The starting design is a 64-residue minibinder that lays two helices against a peptidylprolyl isomerase from Myrmicinae ants.

Target sequence: MEDQPKEEWLDIIGNGQLMKKVIKKGTKDVKPIQKDICTLTFTGVLDDGTVVEDQDNVSIQLGDFEVVQGLDLTIPLMELGEIAEIRIDPRFSYGTHGEGSVPPNATITYTVELKAIKDSPDIESLSIKERRELG

Starting binder sequence: SLIERDERLIDLPKEVLDRLDEMAAQGEVESEEARDAHRILYPYLQQMLKGTQAALARRRAARQ

Folding the sequences together gives this model.
Amino acid sequence: MEDQPKEEWLDIIGNGQLMKKVIKKGTKDVKPIQKDICTLTFTGVLDDGTVVEDQDNVSIQLGDFEVVQGLDLTIPLMELGEIAEIRIDPRFSYGTHGEGSVPPNATITYTVELKAIKDSPDIESLSIKERRELG
Amino acid sequence: SLIERDERLIDLPKEVLDRLDEMAAQGEVESEEARDAHRILYPYLQQMLKGTQAALARRRAARQ
Repeated sequence: MEDQPKEEWLDIIGNGQLMKKVIKKGTKDVKPIQKDICTLTFTGVLDDGTVVEDQDNVSIQLGDFEVVQGLDLTIPLMELGEIAEIRIDPRFSYGTHGEGSVPPNATITYTVELKAIKDSPDIESLSIKERRELG
Repeated sequence: SLIERDERLIDLPKEVLDRLDEMAAQGEVESEEARDAHRILYPYLQQMLKGTQAALARRRAARQ
């Protein structure tokens, strides 16, 4: 039966190092941008199934190095409410050294749910006059 | 070390931008999904690169 969205891997940068597949579609065109606070649930697994990261309802500021680079690069492509699988080459995760339970040169596949997006106030976009009235 | 992680991070956004430029120049961005992804990522990566360079500069200055 083909009534569900087709599971197709997107090769984001053309070399297999950063791959994304939508599992559950989110709200069309509602995507986070740099500095947004994103609430995530995610699990990262090695190719052998070993769970190396497991976070539930964590909030991060997008693009602020609070998750591995591969996630910081792919979350802007996700829609609010989306669940995606994201396959990340070690270049975009824990590299040749690994860390903790992640061995050297490990590809990690994350299942990520983008549960909420909260805009961070961009005080730099306010005029000098507006900023002075605020404080 | 934290410094080594920061320096690796600064190289990565530039590396991805270079790959996106190469794919566009070669006409390898064929699907609507791929085109949308590249449209979103390009300015995002530029902002990430700018922020990473600033963060690294602050950490290097603090160690002086």

On the binder's first helix, Leu9, Leu12, Val16 and Met23 cover target residues Phe65, Gln69, Phe92 and Ile13. On the second, Ile40, Leu41, Tyr44 and Leu45 meet a helical target surface formed by Leu73, Pro76 and Leu77. All structures and outcomes here are computed, and none has been confirmed by experiment.

Trial 1 mutates binder arginine 8 to glutamate and alanine 34 to serine. Arg8 sits near the like-charged target Arg91, and Ala34 grazes target Leu10. The pair ranks level with the start and is dropped. Glu8 hydrogen-bonds to target Arg91 and His97, but neither these bonds nor the removed repulsion yields a net gain.

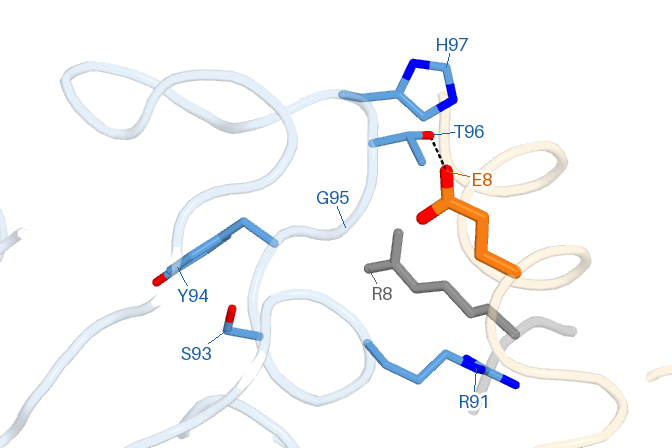
Arginine 8 to glutamate near target Arg91 and His97, with the old side chain gray, the new one orange and target residues blue. Only one of the repeated predictions is pictured each time, with dashes for its possible hydrogen bonds; a bond that most other predictions lack is treated as absent in the text.

Trial 2 changes alanine 34, beside target Leu10, to glycine, and isoleucine 40, which rests on target Lys31, Pro76 and Leu77, to methionine. The ranking is essentially unchanged, so the start is retained. Met40 keeps Lys31 and Leu77 while giving up Pro76, suggesting some latitude in shape here.

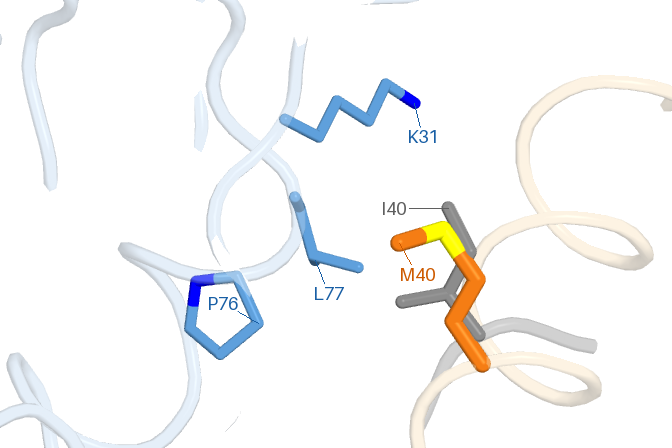
Isoleucine 40 to methionine, with target Lys31, Pro76 and Leu77.

Trial 3 converts glutamate 15, which forms a salt bridge with target Arg91, to tyrosine. The mutation is computed to be favorable and is carried forward. Tyr15 lies against target Arg91 and Phe92 and hydrogen-bonds to target Asn15 and Gln17. A ring that buries surface and carries a polar tip probably offers more than an exposed ion pair.

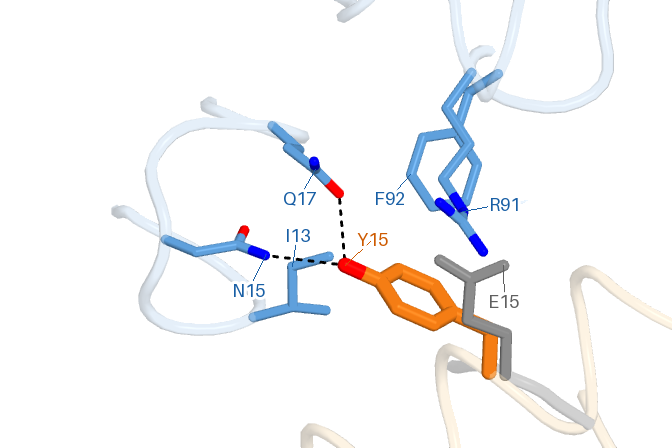
Glutamate 15 to tyrosine, with target Asn15, Gln17, Arg91 and Phe92.

Trial 4 combines isoleucine 3 to leucine, at a position without steady target contact, with leucine 45 to phenylalanine, against target Leu73. It scores below the best design so far and is discarded. Phe45 still meets Leu73, but binder His38 loses its hydrogen bond to the backbone of target Ile12. The ring may be too bulky, though its effect is not isolated.

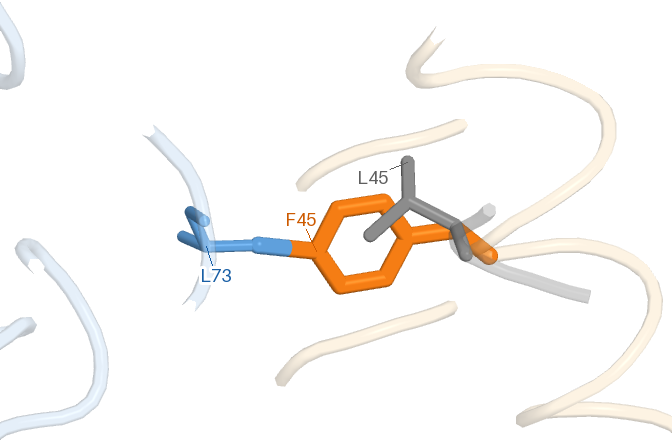
Leucine 45 to phenylalanine, with target Leu73.

In trial 5, leucine 20, which brushes target Ile12 and Ile13, becomes alanine. Glutamate 33, lying on target Leu10 near the like-charged Glu7, becomes histidine. The design ranks lower and is set aside. Ala20 no longer reaches the target and His33 only skims Leu10, so reduced packing at either site could be responsible.

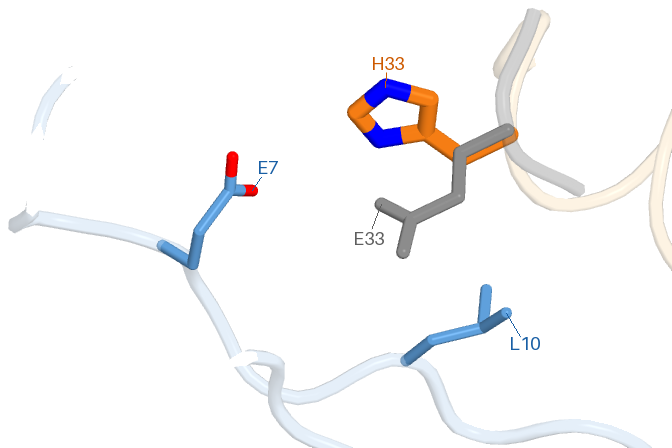
Glutamate 33 to histidine, with target Glu7 and Leu10.

Trial 6 mutates proline 13 to tyrosine and aspartate 36 to glutamate, neither of which touches the target consistently. The result scores far above the best design so far, and both mutations are kept. Tyr13 lightly touches target Phe65 and Gln69, while Glu36 forms a salt bridge with target Lys31, although it also approaches target Asp29. Removing proline may steady the first helix, and glutamate's longer reach may help, but their contributions cannot be separated.

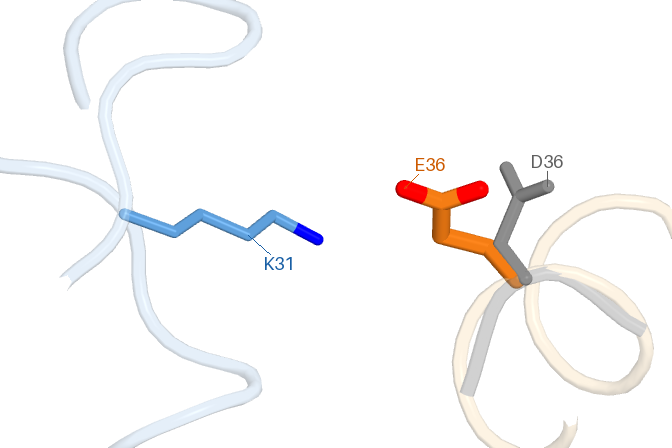
Aspartate 36 to glutamate, with target Lys31.

Trial 7 changes leucine 41, packed against target Leu77, to aspartate. This is computed to be strongly unfavorable, and leucine stays. Asp41 still abuts Leu77, but the binder shifts and its Tyr44 loses a hydrogen bond to the backbone of target Asp72. Burying a charge against nonpolar side chains is the likely cost.

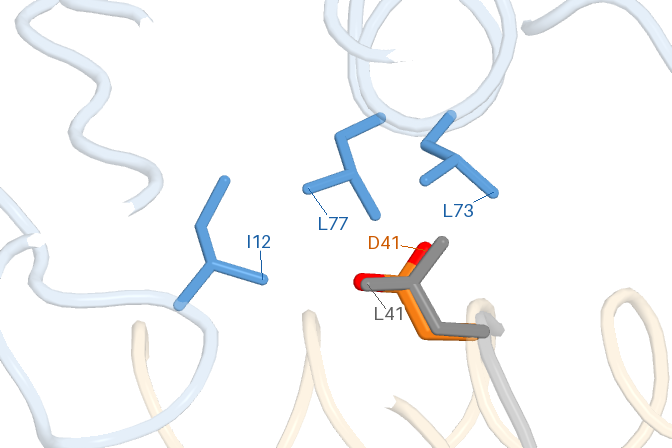
Leucine 41 to aspartate, with target Ile12, Leu73 and Leu77.

Trial 8 tests alanine 34 to serine alone, at the edge of target Leu10. The rank hardly moves, and alanine remains. Serine makes the same glancing contact, so this position appears to contribute little.

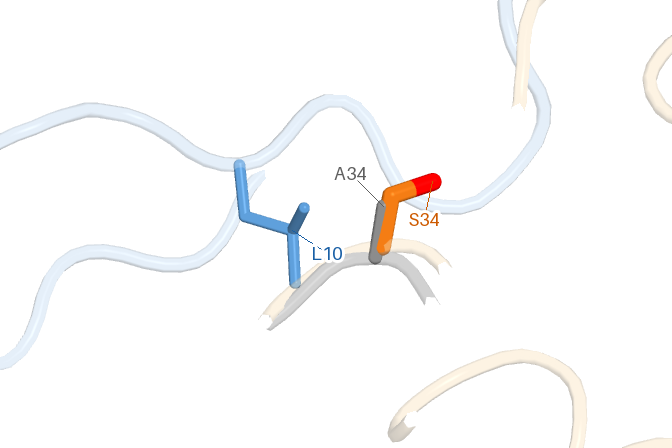
Alanine 34 to serine, with target Leu10.

In trial 9, tyrosine 13, in light contact with target Phe65 and Gln69, becomes phenylalanine. The variant ties with the best design so far and is not adopted. Phe13 sits more firmly on Phe65, while binder Arg5 and Leu9 lose contacts with Phe65 and Gln69, respectively. The hydroxyl seems dispensable.

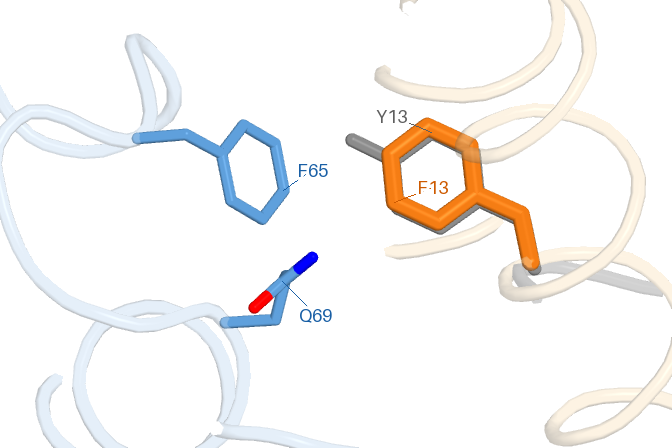
Tyrosine 13 to phenylalanine, with target Phe65 and Gln69.

Trial 10 pairs methionine 23 to glutamine with arginine 58 to aspartate. Met23 covers target Ile12, Ile13 and Gly14, whereas Arg58 has no steady contact. The effect is computed to be neutral, and neither is kept. Gln23 retains Ile13 and Gly14, suggesting that a polar side chain of similar length can cover this loop.

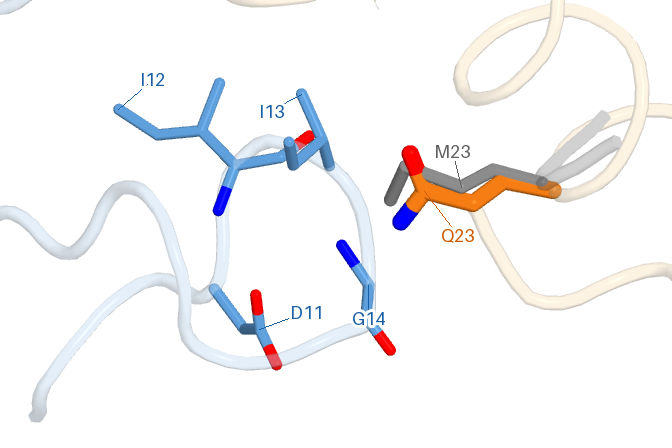
Methionine 23 to glutamine, with target Ile12, Ile13 and Gly14.

Trial 11 mutates leucine 20, at the margin of target Ile12 and Ile13, to glutamate. It ranks lower and is dropped. Glu20 makes no steady contact, binder Met23 leaves Ile12, and the salt bridge from binder Glu36 to target Lys31 disappears. Together with the earlier alanine variant, this suggests that leucine's nonpolar bulk supports nearby packing despite its light contact.

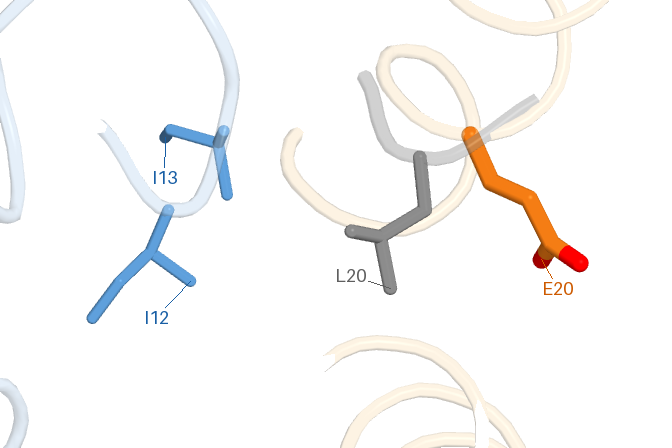
Leucine 20 to glutamate, with target Ile12 and Ile13.

Trial 12 changes tyrosine 15 to threonine and arginine 19 to leucine. Tyr15 spans target Asn15, Gln17, Arg91 and Phe92, while Arg19 lies on target Ile13 and Asn15 and hydrogen-bonds to the Ile13 backbone. The pair is computed to be unfavorable and is discarded. Thr15 reaches only Arg91, with a hydrogen bond, and Leu19 merely rests on Ile13. Both shorter side chains lose polar and packing contacts, so either may account for the decline.

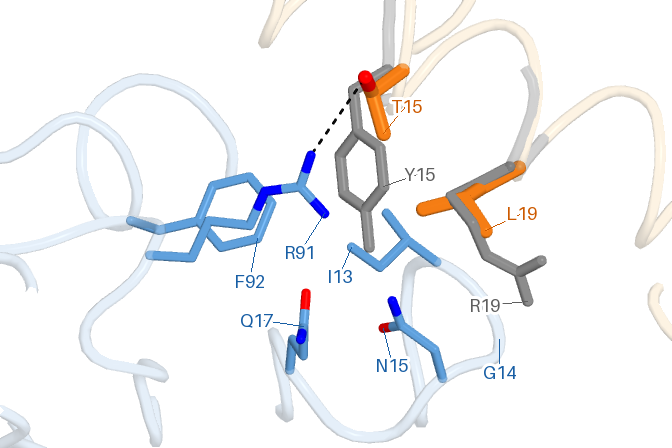
Tyrosine 15 to threonine and arginine 19 to leucine, with target Ile13, Asn15, Gln17, Arg91 and Phe92.

Trial 13 mutates proline 43, which lacks steady target contact, to glycine, and leucine 45, set against target Leu73, to valine. The design ranks higher, and both mutations are carried forward. Val45 only grazes Leu73, and binder Leu41 moves from target Leu77 onto Leu73. Binder Tyr44 trades its hydrogen bond to the target Asp72 backbone for bonds to that residue's side chain and the target Gly63 backbone. Losing the proline, trimming position 45, or both may let the second helix settle more closely.

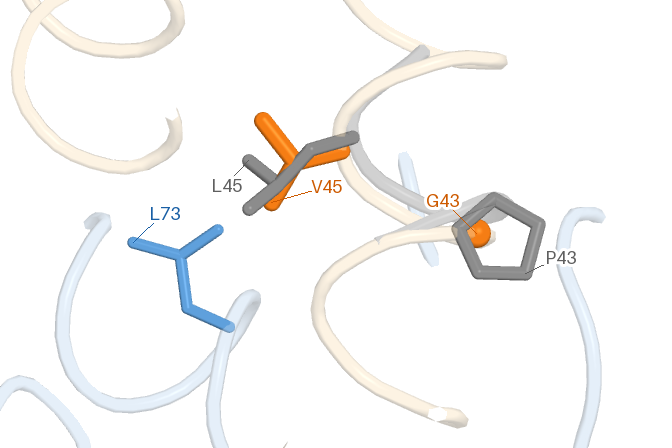
Leucine 45 to valine and proline 43 to glycine, with target Leu73.

In trial 14, leucine 41, now resting on target Leu73, becomes phenylalanine. It scores below the best design so far, so leucine is retained. Phe41 reaches target Ile12, Ile13, Leu73, Thr74 and Leu77, but binder Glu33, Ala37 and Ile40 lose their hold on target Leu10, Leu77 and Pro76, respectively. The larger ring probably wedges the neighboring part of the helix away.

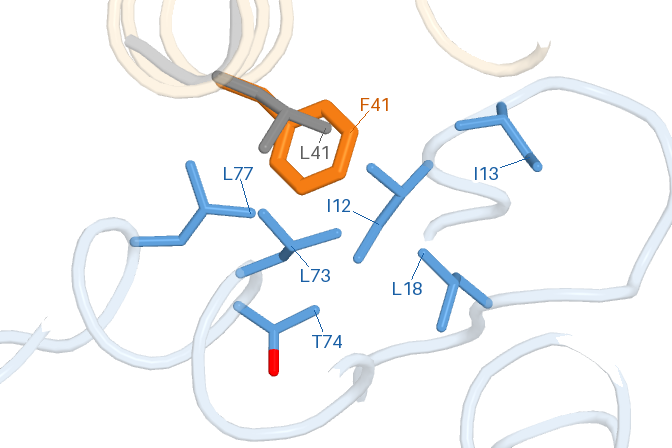
Leucine 41 to phenylalanine, with target Ile12, Ile13, Leu73, Thr74 and Leu77.

Trial 15 converts glutamate 33, which lies against target Leu10, to valine. The two designs rank alike, and glutamate stays. Val33 makes only faint contact with Leu10, implying that this packing matters little and pointing tentatively to position 20 as the cause of the decline in trial 5.

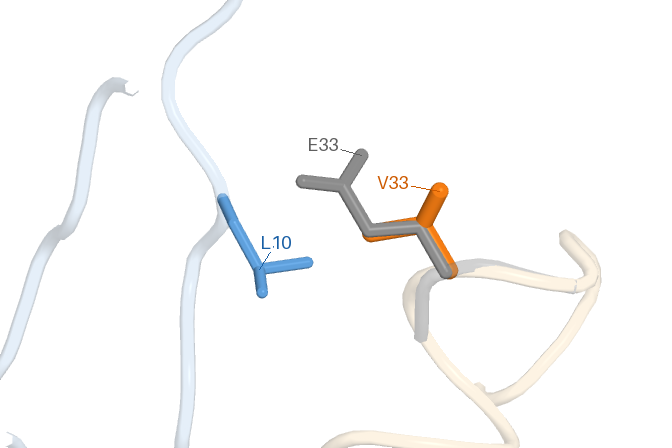
Glutamate 33 to valine, with target Leu10.

Trial 16 revisits tyrosine 13 to phenylalanine, with the tyrosine now brushing target Phe65, Gln69 and Leu73. The change is computed to be neutral and is not kept. Phe13 again settles on Phe65 as binder Arg5 and Leu9 lose contacts, a trade that apparently balances.

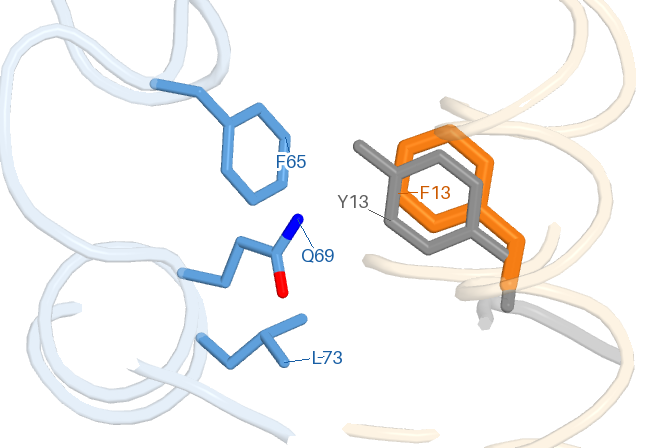
Tyrosine 13 to phenylalanine, with target Phe65, Gln69 and Leu73.

The best design overall comes from trial 13 and ranks far higher than the start, with a confidently predicted interface. It carries proline 13 to tyrosine, glutamate 15 to tyrosine, aspartate 36 to glutamate, proline 43 to glycine and leucine 45 to valine. Its Glu36 no longer forms the salt bridge with target Lys31.

Final binder sequence: SLIERDERLIDLYKYVLDRLDEMAAQGEVESEEAREAHRILYGYVQQMLKGTQAALARRRAARQ

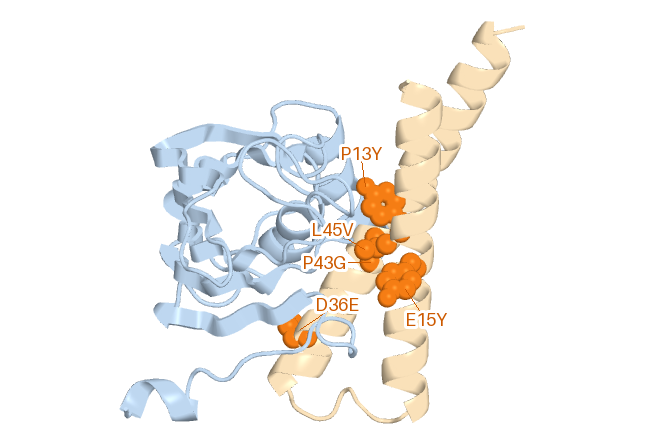
The final complex, with the target pale blue, the binder pale orange and side chains that differ from the start as orange spheres.

The predictions favor a largely nonpolar binding face with well-placed hydrogen bonds. On the first helix, binder Leu9, Leu12 and Val16, none of them varied, cover target Phe65, Gln69 and Phe92. Position 15 favors tyrosine, which both packs and hydrogen-bonds around target Asn15, Gln17, Arg91 and Phe92. Beside target Ile13, the preferred arrangement is Arg19, leucine at 20 and a long side chain at 23, while either tyrosine or phenylalanine serves at 13.

On the second helix, the predictions favor medium-sized aliphatic side chains at binder positions 40 and 41, against target Leu73, Pro76 and Leu77. The unvaried Tyr44 supplies packing and hydrogen bonds to target Gly63 and Asp72, with binder Met48 alongside on target Phe65. Replacing the helical prolines and placing valine at 45 accompany gains, though only in paired mutations. Binder positions 33 and 34 appear tolerant. The changes to avoid are a negative charge at 20 or 41, phenylalanine at 41 and possibly 45, and shortening 15 and 19 together.